# Side-chain substitutions in a minibinder against Immunity protein 50

The surface covered by this binder consists mainly of two β-strands, their adjoining loops and the hydrophobic side chains between them. It belongs to Immunity protein 50 of a polymorphic toxin system from the Rhizobium/Agrobacterium group. All structures and binding outcomes described here were computed, and none was measured.

Target sequence: MGNYFQQKTDGHSPCDQTCFVQMTDITFDSENVSLEMGFLELDPNDQRSTRWSVRLGIKHSTGCFSYLATDVWFDTDMWDKFRIDLSSKEPKILKLLDMSEYFRFVIERTATCFEITIQLHEPIISQGTIRLEAHLKSDLDGPFLRNLGDAFGACPKFW

Starting binder, 83 residues: NKKIEIDADDDDVGFSFEFGYDGDGKVEVIFKETDKDGKVLDEEKLKFDEPGVIEVIERNKKTKEELEIKLEITPNPENLKKK

Structure prediction before any mutation:
């Protein structure tokens, strides 16, 4: 569970009435990053915009930042490119970018290491904004990128 | 602005953040120092009435991995100084 959102129980829980929590299409977990994504809809008007639920955890040694959103939109061509790029072993920059600028997930891979930049933007409701930026750098010896590619590769294509 | 550096090899102490808003419309960040079991050892409240940054850097000397987290906080100026 997200530990940074459990500070109070004043009835602001968004998942009391939702059923989508049990259906995830992408599940990825690692030492520093966890990601769960579920497809929610394809925009019937343009047939190219997809809405997803996203749960992202950024874990450090004794704690976690948690992000949950149910209105993250991805363009189908950009999504497909990101999925294909994850299966490649060539050095490149891989981008999964939300159309509304709430969620940006960028991987830069060289021959010897990778760096992930995650940018999360909590929407302004009335009190202000919080932007989170996280950078993770690691070598290529572990299974991180392969496991991430497997998670996206297992996701059904809904368009 | 606040900067926190964590050496993952010395993991007897942890940190967490909680976010909120006070009655004056400021963004409040509650920083907690915890032990390995999650018990709160210390707590600090940071209030933002102008843009600010909290930065956390964690380094693991055994794996040479580095994690940097930057939180940029921007209070809504229309909620400030209304009284």
């Amino acid at each position: 569970m997200g530990n940074y959102f459990q500070q109070k129980t004043d009835g602001h829980s968004p998942c009391d009435q939702t059923c989508f929590v049990q259906m995830t299409d992408i599940t990825f977990d690692s030492e520093n990053v966890s990601l769960e994504m579920g497809f929610l809809e394809l925009d019937p008007n343009d047939q190219r915009s997809t809405r997803w639920s996203v749960r992202l955890g950024i874990k450090h040694s004794t704690g976690c930042f948690s992000y949950l959103a149910t209105d993250v939109w991805f363009d189908t061509d950009m999504w497909d490119k990101f999925r294909i790029d994850l299966s490649s072993k060539e050095p490149k920059i891989l981008k999964l970018l939300d159309m509304s600028e709430y969620f940006r997930f960028v991987i830069e891979r060289t021959a010897t290491c990778f760096e992930i930049t995650i940018q999360l933007h909590e929407p302004i409701i009335s009190q202000g904004t919080i932007r989170l930026e996280a950078h993770l750098k690691s070598d290529l010896d572990g299974p991180f990128l392969r496991n991430l590619g497997d998670a996206f590769g297992a996701c059904p294509k809904f368009w | 602005n606040k900067k926190i550096e964590i050496d993952a090899d010395d993991d007897d102490v942890g940190f967490s953040f909680e976010f909120g808003y006070d009655g004056d419309g400021k963004v409040e960040v509650i920083f907690k120092e915890t032990d390995k079991d999650g018990k709160v050892l210390d707590e600090e409240k940071l209030k933002f009435d102008e843009p600010g940054v909290i930065e956390v850097i964690e380094r693991n000397k055994k794996t040479k991995e580095e994690l940097e987290i930057k939180l940029e906080i921007t209070p809504n100026p229309e909620n400030l100084k209304k009284k």

In the starting model, binder strand 6 ran antiparallel to target residues T129 to K137, joined by backbone hydrogen bonds. On binder strand 2, F17 and F19 rested against target F65. Each variant was built from, and compared with, the best design so far, called the current lead.

## 1. E58L

Binder E58, on strand 5, lay against target H60 and S61 and hydrogen-bonded to S61. The E58L variant was predicted to bind the target better than the starting design, and it became the current lead.

Leucine touched target H60 and G63. The binder shifted, losing some packing at Y21 and I69, while its F17 and F19 gained backbone hydrogen bonds to target C64 and S66. Giving up the polar link to S61 may have let strand 2 settle along the target's strand.

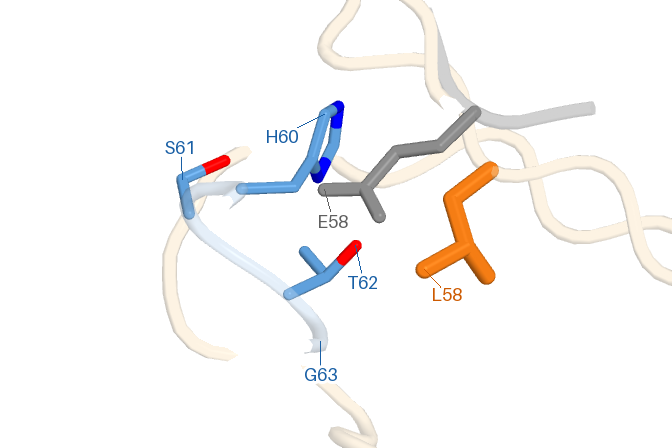
E58L beside target H60, S61, T62 and G63, with the old side chain gray, the new one orange and target residues blue. Each close-up shows one of several predicted models, with close polar atoms joined by dashes; the text follows the consensus of the predictions, so the two can differ.

## 2. N60D

Binder N60, also on strand 5, hydrogen-bonded to target S61. No effect on affinity was expected from N60D, and the lead was retained.

Aspartate kept that bond, and binder F19 gained a backbone bond to target L68. Both side chains can accept a hydrogen bond, which probably made them interchangeable.

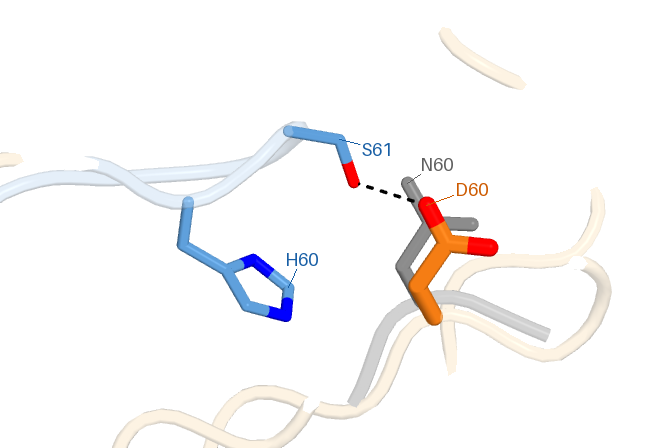
N60D with target H60 and S61.

## 3. I73Y

Binder I73, on strand 6, only grazed target T129. Relative to the current lead, I73Y greatly weakened the predicted association and was discarded.

The variant could not be placed reliably on the target, so there were no new contacts to examine. Isoleucine's marginal contact did not explain so large a loss in this background.

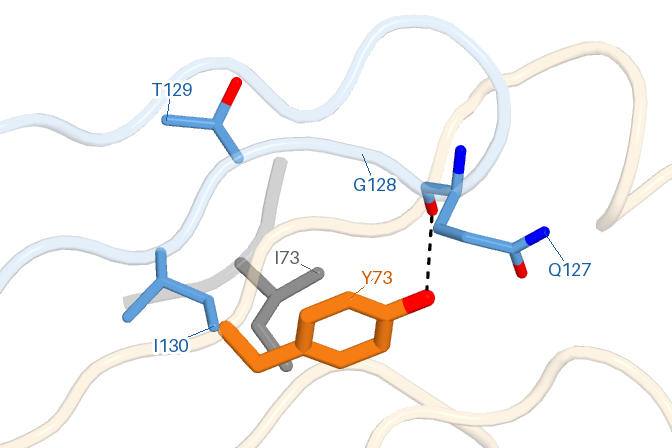
I73Y near target Q127, G128, T129 and I130.

## 4. I69F

Binder I69, in the middle of strand 6, packed against target A134. The I69F variant was modelled as a far worse binder than the current lead and was dropped.

No dependable complex emerged. Phenylalanine is hydrophobic like isoleucine, but its larger, rigid ring may not have fitted beside the paired strands.

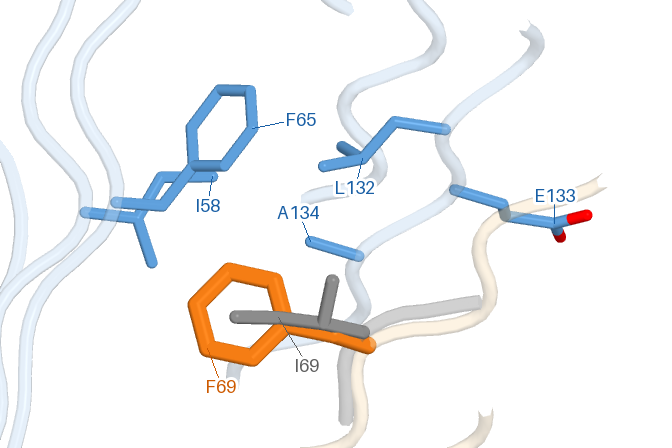
I69F among target I58, F65, L132, E133 and A134.

## 5. F15L

Binder F15, on strand 2, shared a backbone hydrogen bond with target T62. F15L was expected to leave affinity about the same, so the lead stood.

Leucine only brushed T62. Neither that bond nor the aromatic ring appeared essential with another hydrophobic residue in place.

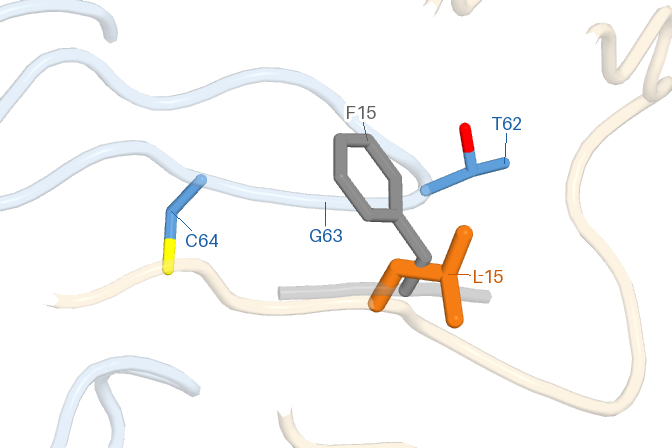
F15L beside target T62, G63 and C64.

## 6. F15Q + F19N

Besides the backbone bond at binder F15, this pair involved binder F19, which packed against target F65, Y67, L120, E122 and L132 and paired with the backbone of S66. Together, the substitutions weakened the predicted association relative to the current lead, and neither was kept.

The binder moved. Its Q15 lightly touched target Q7, its N19 hydrogen-bonded to target E122 and lay against I130, and its F17 lost the backbone bond to target C64. A small amide is a poor replacement for a ring in a hydrophobic cluster, making F19N a plausible cause, although it was not tested alone.

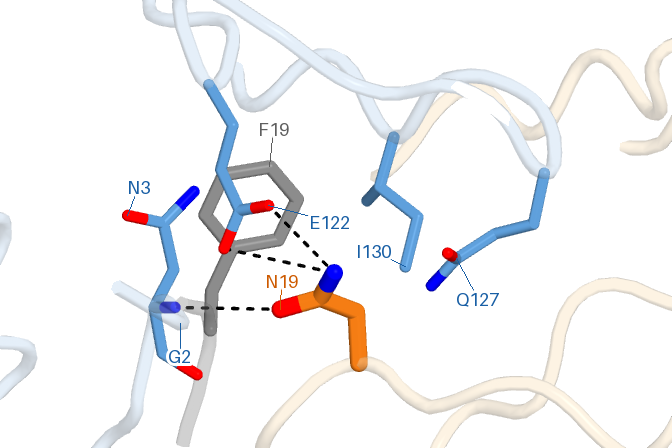
F19N with target G2, N3, E122, Q127 and I130, the old binder superimposed on the new pose.

## 7. E72Y

Binder E72, on strand 6, paired through its backbone with target R131. Computed binding was far worse for E72Y than for the current lead, which remained in place.

The model gave no trustworthy arrangement. Tyrosine can make the same backbone bonds, so the contacts left the loss unexplained, though glutamate's charge may have suited the nearby arginine.

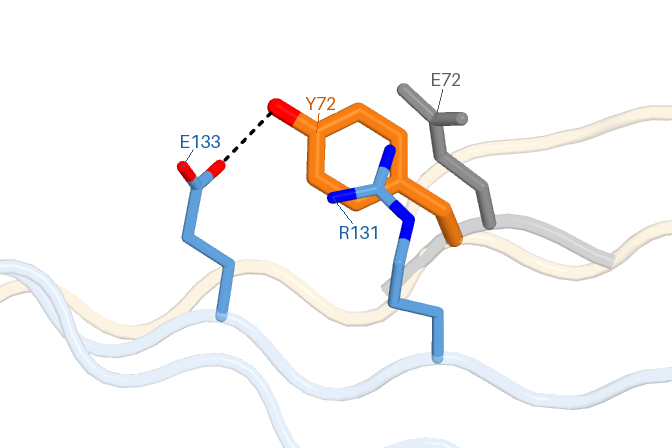
E72Y opposite target R131 and E133.

## 8. E18D

Binder E18, on strand 2, made only slight contact with target S66. The expected effect of E18D on affinity was negligible, and it was not adopted.

The shorter aspartate hydrogen-bonded to S66. Binder F19 also gained a backbone bond to target L68, and binder Y21 reached target A69. Additional contacts thus did not guarantee a better prediction.

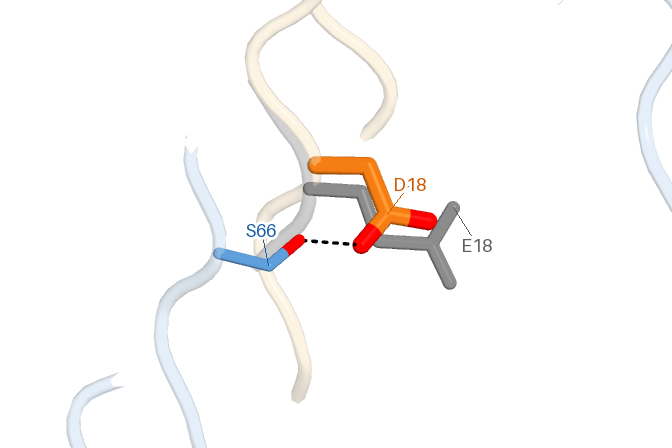
E18D with target S66.

## 9. D49F

Binder D49, in a loop, lay just within reach of target Q127. Compared with the current lead, D49F sharply weakened the modelled association and was set aside.

No reliable binding mode was found. Aspartate often supports turns, so a bulky hydrophobic replacement may have disturbed the binder's own loop; the slight target contact offered no explanation.

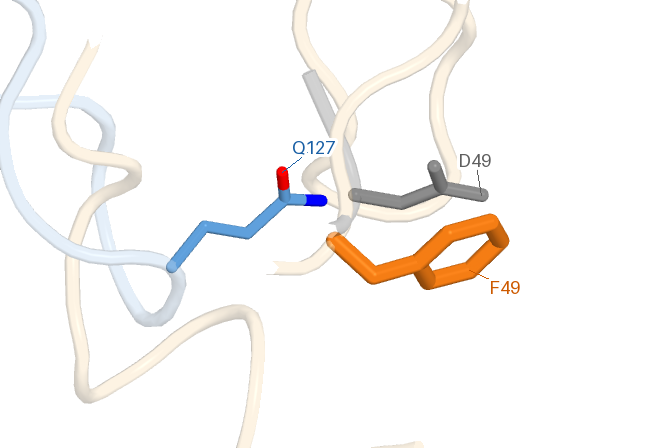
D49F near target Q127, with the variant superimposed on the earlier design's pose.

## 10. E65W + N79S

Binder E65, on strand 6, hydrogen-bonded to target N32 and S138 and, through its backbone, to H60, despite lying near the like charge of target E31. Binder N79, in a loop, bonded to the backbone of target S126. The double variant was predicted to bind far worse than the current lead and was not carried forward.

Its position on the target was uncertain. Tryptophan cannot reproduce a carboxylate's hydrogen bonds, and serine has less reach than asparagine. Either change could have outweighed any relief of charge repulsion.

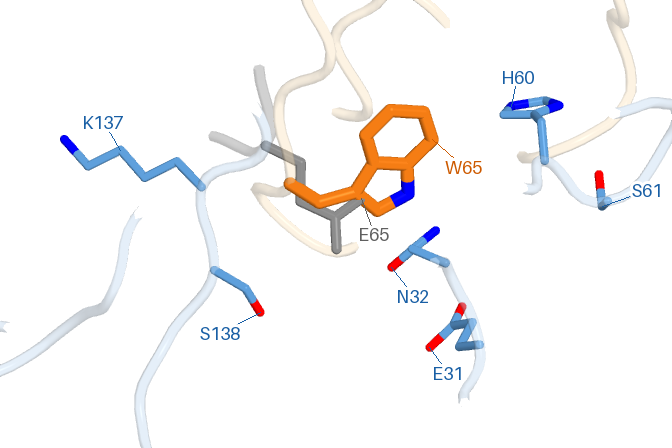
E65W among target E31, N32, H60, S61, K137 and S138.

## 11. L67V + E68K

On strand 6, binder L67 packed against target H60 and L136, and binder E68 paired with the backbone of target H135. The computed effect on affinity was strongly detrimental, leaving the lead unchanged.

The prediction did not settle on a credible complex. Valine may have been too short to maintain the packing, or the charge reversal may have been unfavorable; the two could not be separated.

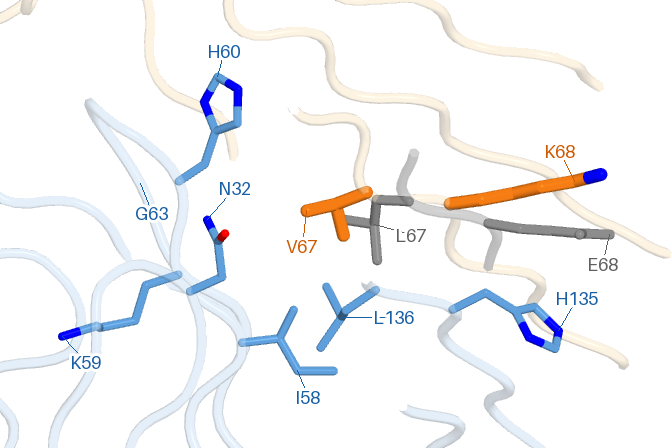
L67V + E68K near target I58, H60, H135 and L136.

## 12. S16Q + G20H

On strand 2, binder S16 grazed target C64, while binder G20 had no consistent target contact. Relative to the current lead, the pair greatly strengthened the predicted association, and this variant became the new lead.

Binder Q16 packed against C64, and binder H20 lightly touched target L68. Binder F19 gained a backbone bond to L68, binder Y21 packed on target A69, and the backbone of binder V27 bonded to target Q127. Since E18D had produced some of these contacts without benefit, they were probably not the whole explanation. Replacing flexible glycine may have steadied the strand, but neither substitution was isolated.

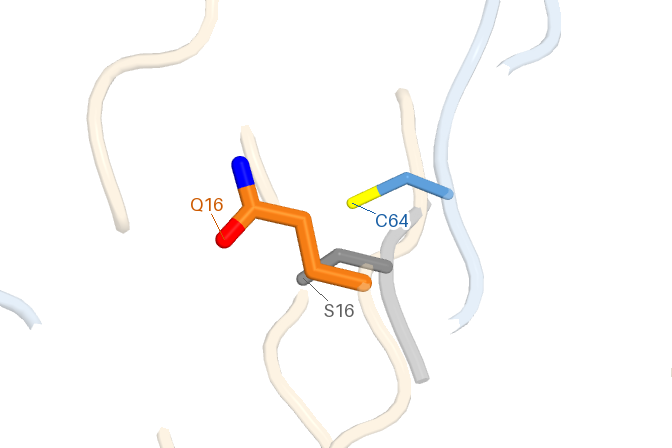
S16Q beside target C64.

## 13. K70R

Binder K70, on strand 6, paired with the backbone of target E133. The K70R variant was modelled as about equal in binding to the current lead, which was kept.

Arginine preserved both the pairing and the positive charge, probably explaining the tolerance.

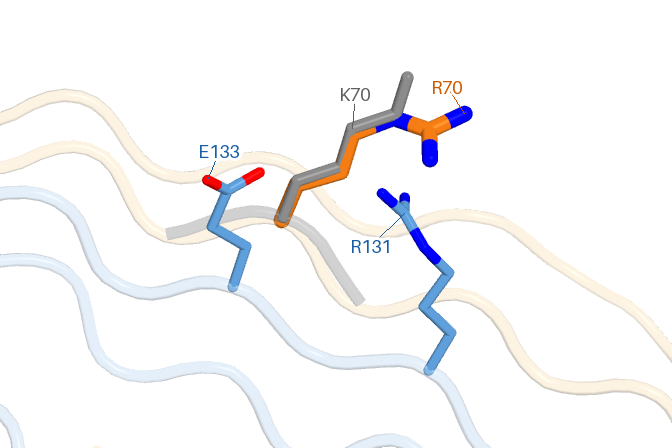
K70R opposite target R131 and E133.

## 14. Y21V + I73Y

Binder Y21, on strand 2, made backbone bonds to target L68 and T70 and packed against A69 and E122. Binder I73 still only grazed target T129. The predicted effect on affinity was beneficial, and both substitutions entered the lead.

Valine kept the contacts with target L68 and A69, while Y73 brushed target T129 and I130. I73Y alone had been very damaging in an earlier lead, so its effect evidently depended on context. The smaller residue at binder position 21 may have made room for it, although S16Q + G20H had also been added since.

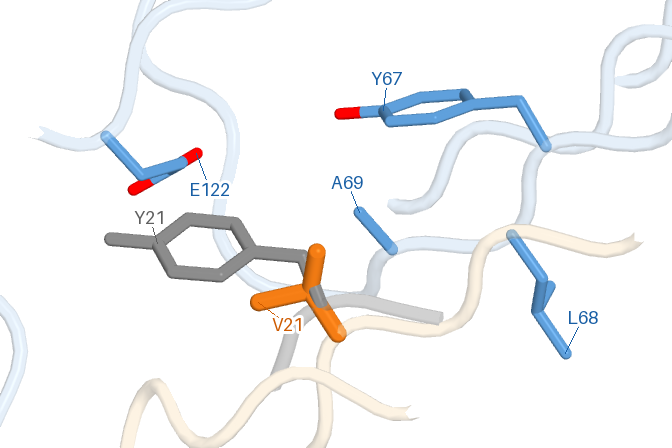
Y21V with target Y67, L68, A69 and E122.

## 15. F15E + V21F

Binder F15 now paired with the backbones of target T62 and C64, while binder V21 paired with target L68 and packed on A69. These substitutions greatly weakened the computed association relative to the current lead, and both were rejected.

Binder E15 barely reached T62. Binder F21 packed against target Y67, L120, E122, I130 and L132, much as binder F19 had. Binder F17 lost target F65 and S66 and paired with T62 instead. Strand 2 had apparently slipped by two residues, perhaps because the new ring competed for the hydrophobic cluster or because position 15 tolerated charge poorly.

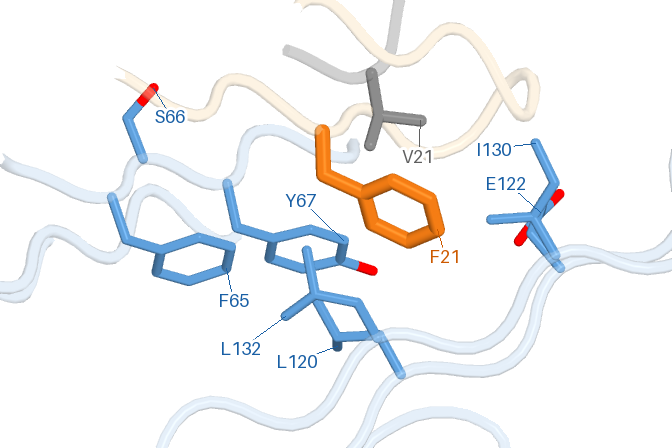
V21F among target F65, Y67, L120, E122, I130 and L132, the old binder superimposed on the new pose.

## What the target wants from a binder

The best design was variant 14, carrying S16Q + G20H + Y21V + E58L + I73Y. It was predicted to bind far better than the starting design, with a confidently modelled interface.

Final sequence: NKKIEIDADDDDVGFQFEFHVDGDGKVEVIFKETDKDGKVLDEEKLKFDEPGVIEVILRNKKTKEELEIKLEYTPNPENLKKK

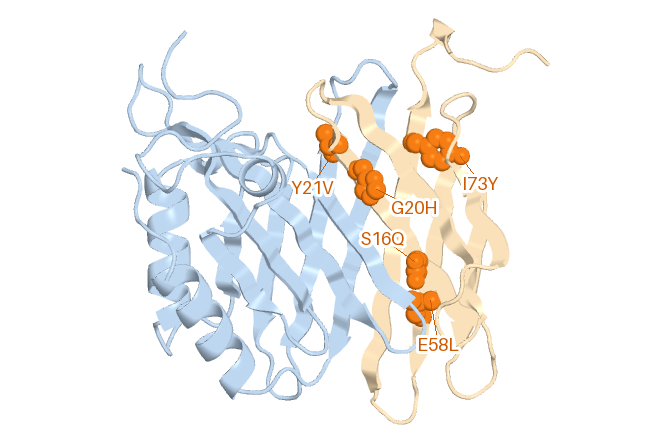
The final complex, with the target pale blue, the binder pale orange and side chains that differ from the start as orange spheres.

The predictions favored a binder that paired with both target strands: strand 2 along target T62 to L68, and strand 6 along target T129 to K137. Between them, binder F17, F19, L67, I69 and L71 covered a hydrophobic surface including target F65, L132 and L136. This packing appeared to call for aromatic rings at binder positions 17 and 19 and aliphatic side chains on strand 6, with isoleucine preferred to phenylalanine at 69.

Around this core, the models favored leucine at binder position 58, glutamine at 16 together with histidine at 20, and valine at 21 together with tyrosine at 73. Binder E65, N76 and N79 supplied hydrogen bonds at the margins. Conservative changes were tolerated at binder positions 15, 18, 60 and 70.

The predictions argued against aromatic residues at binder positions 49, 69 and 72, and against I73Y without its accompanying substitutions. Evidence from pairs also suggested avoiding polar residues at 15 and 19, phenylalanine at 21, and changes that disturb the packing or hydrogen bonds of positions 65, 67, 68 and 79.